# Mutating a minibinder against a Bacteroidales integrase

The starting design was an 80-residue helical minibinder set against a site-specific integrase from Bacteroidales, possibly just one domain of it. Every structure and binding effect here was predicted by a model, and none should be taken as an experimental result.

Target sequence: METILFFIKRKKLLKDGTASIFVRVTFGKLSAEVATGKSVLPSQWVATKGRAKGNTLKTKQVNAFLDQLDYTLHDLTLQIQREGKQVSAKEILNRYKNLNVPKIGILALYAEHNQEQKELVGISVALGTYKRHETSMKLFQEFLMFKYKAKDIPVNEVDVDMLKKYQHYLMTVRHNNNNTTVKYLRNLGKVLNMAVVKYNHPR

Starting binder: MSKLFESLSEEDKEEIKEAGKEFDKKLKKKGYSKKERKEAVKDYVKIIAAIKSGEDPDDVELDNPDGRELIMEVISEIQN

In silico complex, binder last:
Amino acid sequence: METILFFIKRKKLLKDGTASIFVRVTFGKLSAEVATGKSVLPSQWVATKGRAKGNTLKTKQVNAFLDQLDYTLHDLTLQIQREGKQVSAKEILNRYKNLNVPKIGILALYAEHNQEQKELVGISVALGTYKRHETSMKLFQEFLMFKYKAKDIPVNEVDVDMLKKYQHYLMTVRHNNNNTTVKYLRNLGKVLNMAVVKYNHPR
Amino acid sequence: MSKLFESLSEEDKEEIKEAGKEFDKKLKKKGYSKKERKEAVKDYVKIIAAIKSGEDPDDVELDNPDGRELIMEVISEIQN
């Protein structure tokens, strides 16, 4: 049976004087822990209850998050069991960490990239370069609607097979030559690399 | 009392003592004898003092090491 402990590390304060809240999961004789992404003033943490004290909006939000996290970790344990897999504290927390990976859309990321380029026009980016990135984004958006009927998709769903289908789409539906197709794939590749660098997204 | 407990503020010490009463009540509802509960409360105080001090509760030396799993289960129940 899994057990859940919420705690803070008083020795590792953040710049604002708060401490990060951690969760420890124990299953059998083994434990694993991870940061929850929430923080609290040490003076407001009640270790015996594993919750923040007080009735402010912030303390209520932290406590509601911890309540939901407890439920989520128990549900993840049941999911592992239903799959017939071995349950461990590490596996429960690995699944929790995967739920917290940002599910940023590839077009949302593209728009962020293009906005950064736009801000540099006349400084380090030519206007024509910026406009080509906008065209590249529009073409990929049209491909996603054509093939998948989607306005956007999570970055982690852009795989090699999808890139091959995009290449085929550019050459057959859009009638682009090979050189132009390679340029659009290269531009998309820059945005995918941005996901790796900025968001620590696995490729 | 443990060195970690004695290093805590008087407010923290009182909080832990009050939490010990809640812990004892939970063990009583589970059917543990007075002797068993008194022993477990001593170890509970050691574990909670470690948690409040930022130390690893698994490293705490208990008077009854066989009771660790029960204590941790009840701590989790009180938190959740």

The binder's second and third helices met the target's helical A47–K49 segment: A19 and I48 rested on target T48, and E22 formed a salt bridge with target K49. Binder I51 lay against target L5, K52 approached target R10, and the following loop reached target K11 and R24. At the binder's C-terminus, S76, Q79 and N80 hydrogen-bonded to the backbone of the target's N-terminal strand.

## 1. A19L/E22D

The first design changed A19, which sat against target T48, and E22, the partner of target K49. It ranked lower than the start and could not be placed confidently. Leucine may have crowded T48, or the shorter acid may have fallen short of K49.

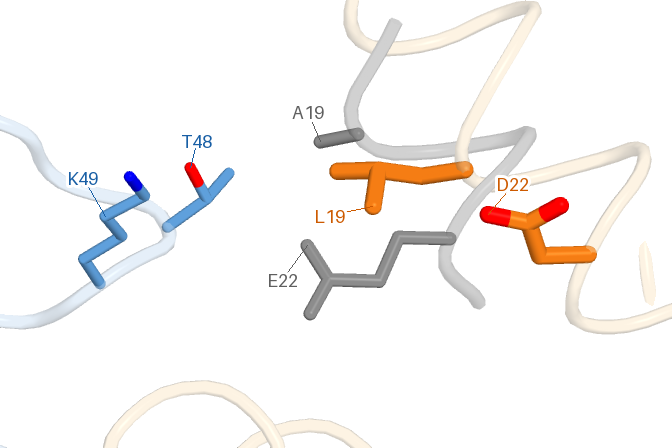
A19L/E22D beside target T48 and K49, with old side chains in gray, new ones in orange and target residues in blue. Only one of the repeated predictions is pictured each time, with dashes for its possible hydrogen bonds; the text goes by what most predictions agree on, which may be fewer bonds.

## 2. P57A/S76D

Loop residue P57 leaned on target R24, while S76, in helix 4, touched target T3 and hydrogen-bonded to the I4 backbone. This pair ranked below the start, with no dependable pose. Aspartate normally cannot donate a hydrogen bond as serine can, and losing proline may also have loosened the loop.

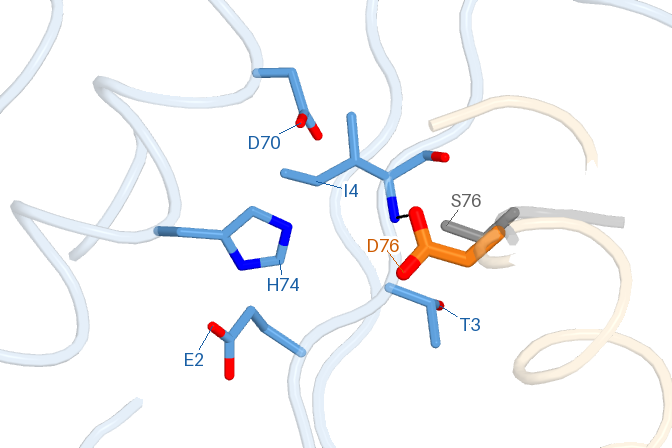
S76D with target E2, T3, I4, D70 and H74.

## 3. K25S/K52M

Binder K25 had no stable contact with the target. K52, in helix 3, touched target A47 and made a backbone hydrogen bond to target R10, bringing two positive charges close together. The design ranked far higher, and both mutations were carried forward as the running best.

M52 kept both contacts without the charge, S25 stayed clear of the target, and binder N80 picked up target F6. Relief of repulsion is the likeliest explanation, although K52M was not tested alone.

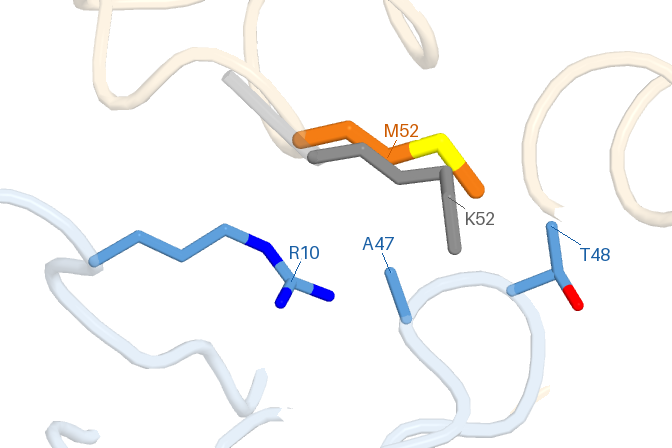
K52M near target R10, A47 and T48.

## 4. S76Y/Q79F

Aromatic rings replaced S76, on the target strand, and Q79, which nestled among target L5, K49 and G50 and hydrogen-bonded to the F6 and A47 backbones. The result ranked far below the running best, and its placement was uncertain. Phenylalanine cannot reproduce glutamine's hydrogen bonds, and both rings were probably too bulky here.

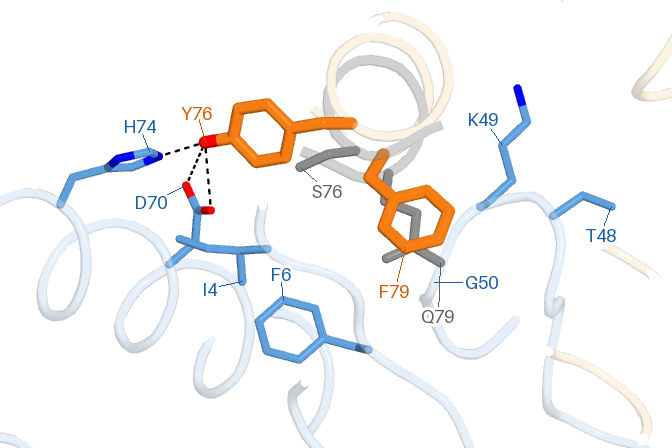
Q79F and S76Y among target I4, F6, T48, K49, G50, D70 and H74.

## 5. E11D/Q79E

In the running best, binder E11 paired with target K53, and Q79 linked the target's F6 and A47 backbones. Mutating both gave a design that ranked much lower. It adopted a different pose, with D11 pairing with target K9 and K12 and E79 only grazing K53. Glutamate has glutamine's shape but lacks its NH₂ donor, which suggests that shape alone was not enough at 79.

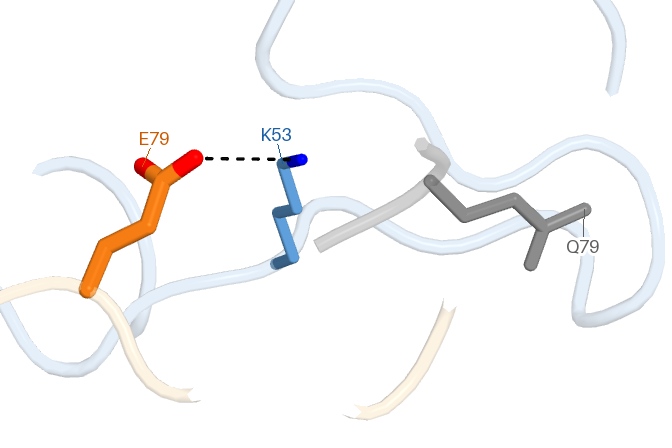
Q79E and target K53, with the old binder laid onto the new pose.

## 6. E22S/S76E

These mutations replaced the acid facing target K49 and the serine bonded to the target's I4 backbone. The design ranked far lower and had no reliable pose. Serine cannot form a salt bridge, and glutamate put a long, charged group where a small hydroxyl had been; either could have been responsible.

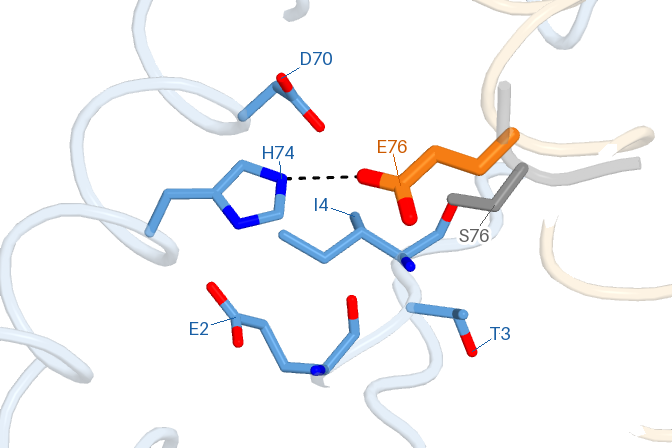
S76E with target E2, T3, I4, D70 and H74.

## 7. E15Y/S76V

Binder E15, in helix 2, lay against target V46 and T48, hydrogen-bonding to the A47 and T48 backbones and to T48's side chain. It became tyrosine, while S76, beside target T3 and I4, became valine. This combination ranked well below the running best, with no trustworthy placement. A carboxylate suits the exposed backbone NH groups at the start of a helix, and tyrosine probably could not fill that role. Valine also removed the hydroxyl at 76.

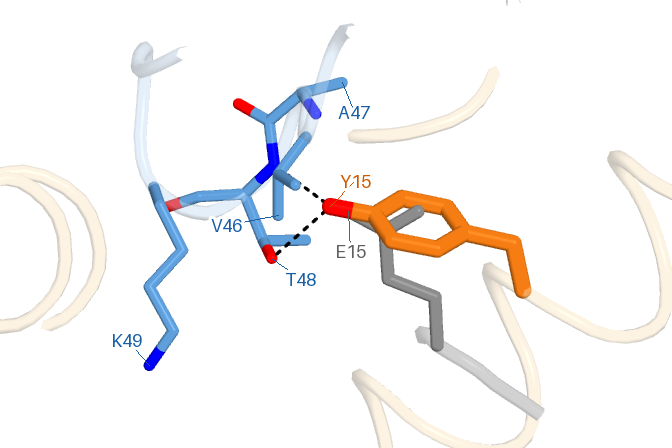
E15Y beside target V46, A47, T48 and K49.

## 8. I48V/S76A

Two side chains were trimmed: I48, which rested on target T48, and S76, which engaged target T3 and I4. The design ranked lower. V48 only brushed T48, A76 kept T3 but lost the hydrogen bond to I4, and binder N80 lost target F6. Both trims plausibly contributed by loosening the fit.

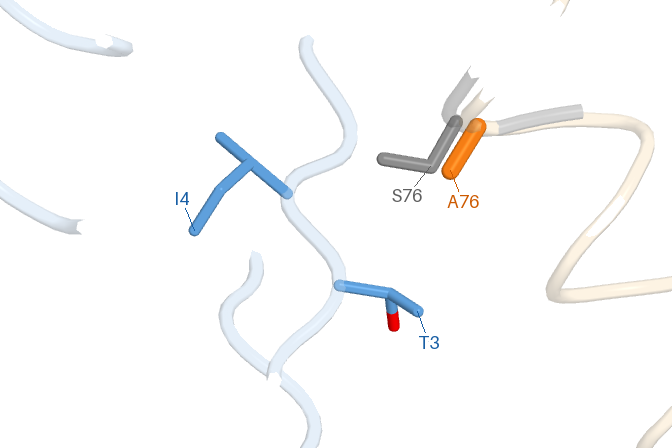
S76A against target T3 and I4.

## 9. E15R/I78A

This design changed E15, bonded to target A47 and T48, along with I78, a helix 4 residue only skimming target T48 and K49. It ranked far lower, and its pose was unresolved. Arginine offers hydrogen-bond donors where the target seems to need an acceptor, and brings positive charge to an already basic surface. The effect of I78A cannot be separated out.

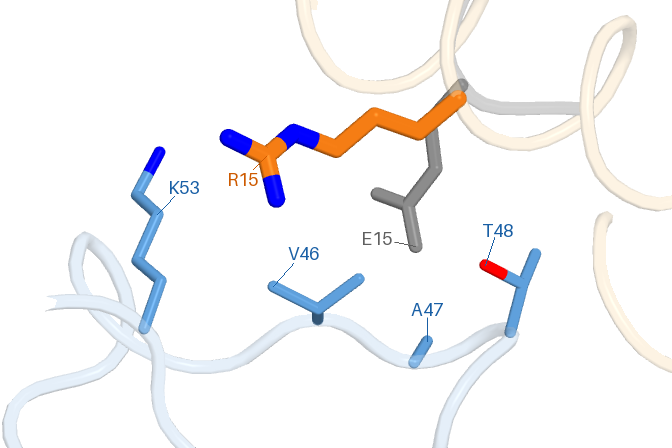
E15R with target V46, A47, T48 and K53, the variant laid onto the earlier design's pose.

## 10. E15M/M72V

Methionine replaced E15 at the target's V46–T48 segment, and valine replaced M72, which lightly touched target L5. Against the running best, the pair ranked much lower and gave no convincing pose. Methionine has roughly glutamate's reach but accepts hydrogen bonds poorly. Valine, a weaker helix former, may also have unsettled helix 4.

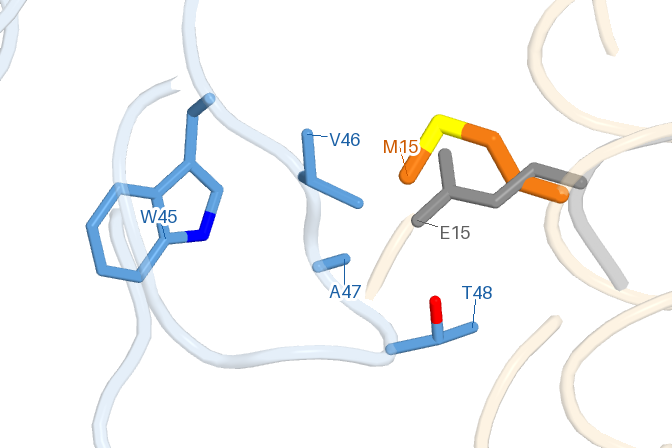
E15M with target W45, V46, A47 and T48, the variant laid onto the earlier design's pose.

## 11. M52L/I78L

Leucines went in for M52, which met target R10 and A47, and for I78, at the edge of target T48 and K49. The design ranked far lower. L52 kept methionine's contacts, L78 grazed only K49, and binder N80 lost target F6. Such small differences do not explain so large a drop.

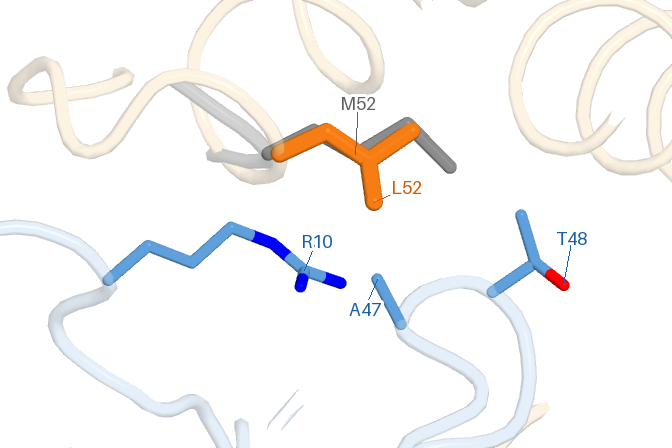
M52L near target R10, A47 and T48.

## 12. E15R/A19G

Both mutations lay in helix 2, where E15 hydrogen-bonded to target A47 and T48 and A19 sat against T48. This design ranked far beneath the running best and could not be positioned with confidence. Losing the carboxylate was the probable cause, since the other E15R design behaved alike.

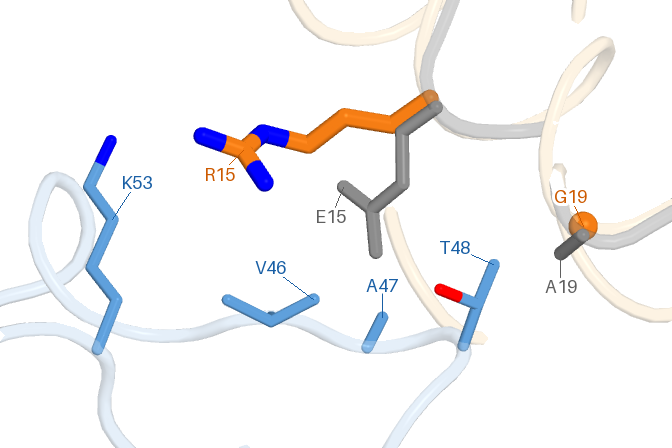
E15R/A19G beside target V46, A47, T48 and K53.

## 13. A19V/E73D

A19, against target T48, was enlarged, and E73, lying on target T3 from helix 4, was shortened. The variant ranked much lower, without a credible pose. As with leucine, there may have been too little room at 19, though D73 may also have lost its reach to T3.

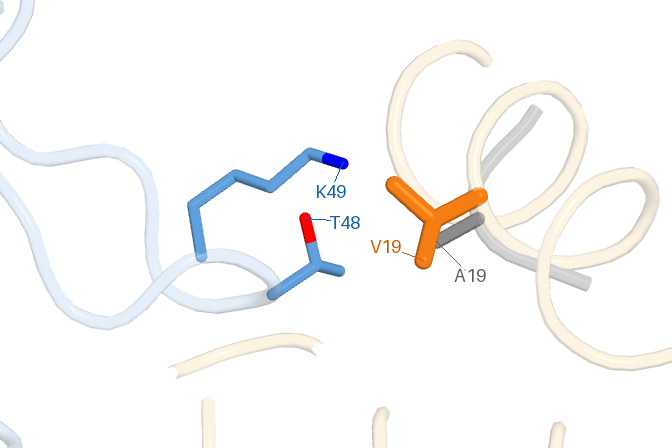
A19V beside target T48 and K49.

## 14. A19G/I48F

Binder A19 and I48 both touched target T48, from neighbouring helices; one shrank and the other grew. The design ranked higher and, with both mutations, became the running best.

G19 scarcely reached T48, but F48 covered both A47 and T48. Binder E15 also gained contact with target A47, while M52 lost its backbone hydrogen bond to target R10. The ring probably supplied broader packing, and glycine may have made room for it.

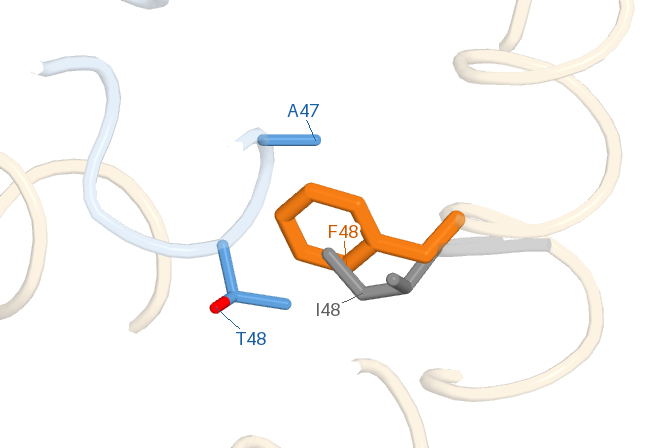
I48F against target A47 and T48.

## 15. Y44F/N80Q

Y44, in helix 3, only brushed target T48. The terminal N80 hydrogen-bonded to the target's I4 backbone and R51, and lay against target D70. Changing both produced a design that ranked lower.

F44 remained marginal, Q80 merely grazed target R51, D70 and H74, and binder E15 lost its packing and side-chain hydrogen bond with target T48. Glutamine's extra methylene probably pushed the amide past asparagine's partners.

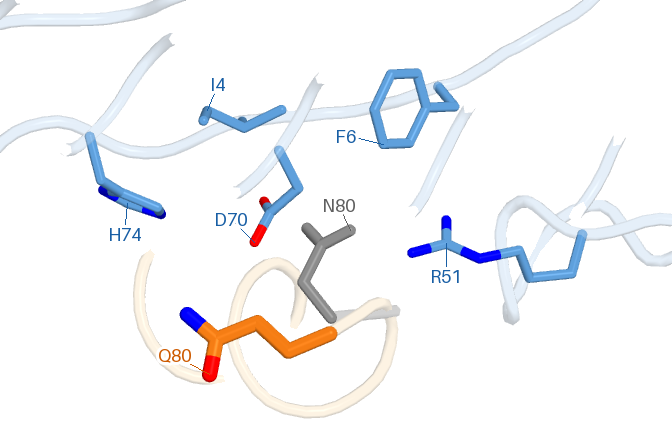
N80Q among target I4, F6, R51, D70 and H74.

## 16. E15Q/I16K

E15, engaged with target V46, A47 and T48, became its amide, and I16, just touching T48, became lysine. The pair ranked far lower. Q15 still touched V46 and bonded to the target's W45 and A47 backbones, but let go of T48. K16 made no lasting contact, and binder E73 and S76 lost their packing against target T3. A neutral amide may cap the helix less well, although the lysine could share the blame.

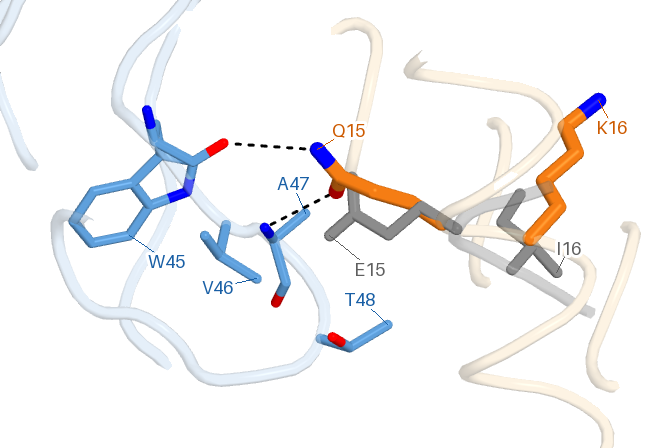
E15Q/I16K near target W45, V46, A47 and T48.

## 17. E15D/Y44F

Here E15, bonded to target A47 and T48, was shortened, and Y44, at the edge of T48, lost its hydroxyl. The design ranked higher than the running best, and both mutations were kept.

D15 retained the hydrogen bonds to A47 and T48 and added a backbone one to T48. F44 now settled against T48, and binder D12 gained a salt bridge with target R10. The shorter acid may have drawn the binder closer. Y44F had also appeared in a lower-ranked design, so its contribution is uncertain.

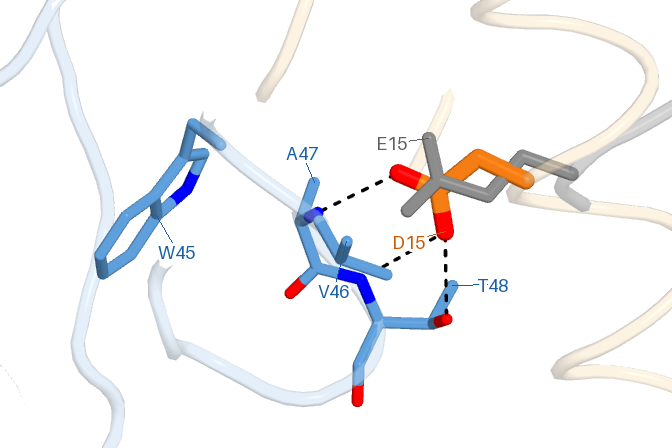
E15D beside target W45, V46, A47 and T48.

## The best design

The best design carried E15D/A19G/K25S/Y44F/I48F/K52M. It ranked far higher than the start, with a confidently predicted interface.

Final binder: MSKLFESLSEEDKEDIKEGGKEFDSKLKKKGYSKKERKEAVKDFVKIFAAIMSGEDPDDVELDNPDGRELIMEVISEIQN

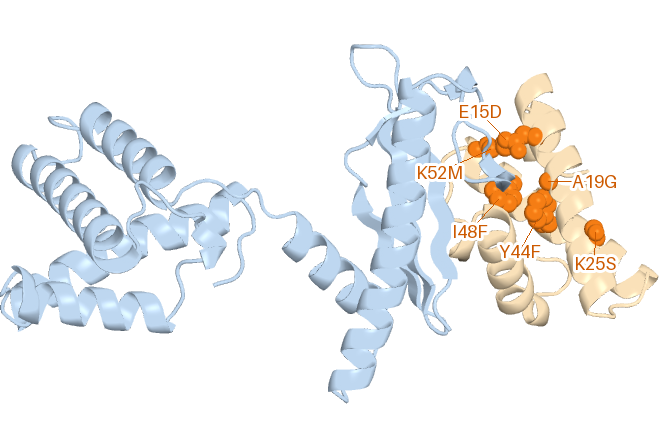
The final complex, with the target in pale blue, the binder in pale orange and side chains that differ from the start as orange spheres.

## What this target wants

Mutations always came in pairs, so these preferences are inferences. At the target's V46–T48 segment, the predictions favor a carboxylate at binder position 15, with aspartate in the best design. Around it they favor phenylalanine at 48, possibly also at 44, and a very small residue at 19.

Along the target's N-terminal strand, they favor keeping binder S76, Q79 and N80, whose polar groups engage the backbone, with I51 against target L5 and F7. Near target R10 and A47, they favor methionine at 52. Binder acids at 11, 12, 22, 56 and 58 complement target K53, R10, K49 and R24 in the model, though their individual value was not established.

The predictions argue against removing the acid at 15, enlarging 19, shrinking 48, putting positive charge at 52, and adding bulk or negative charge at 76 or 79.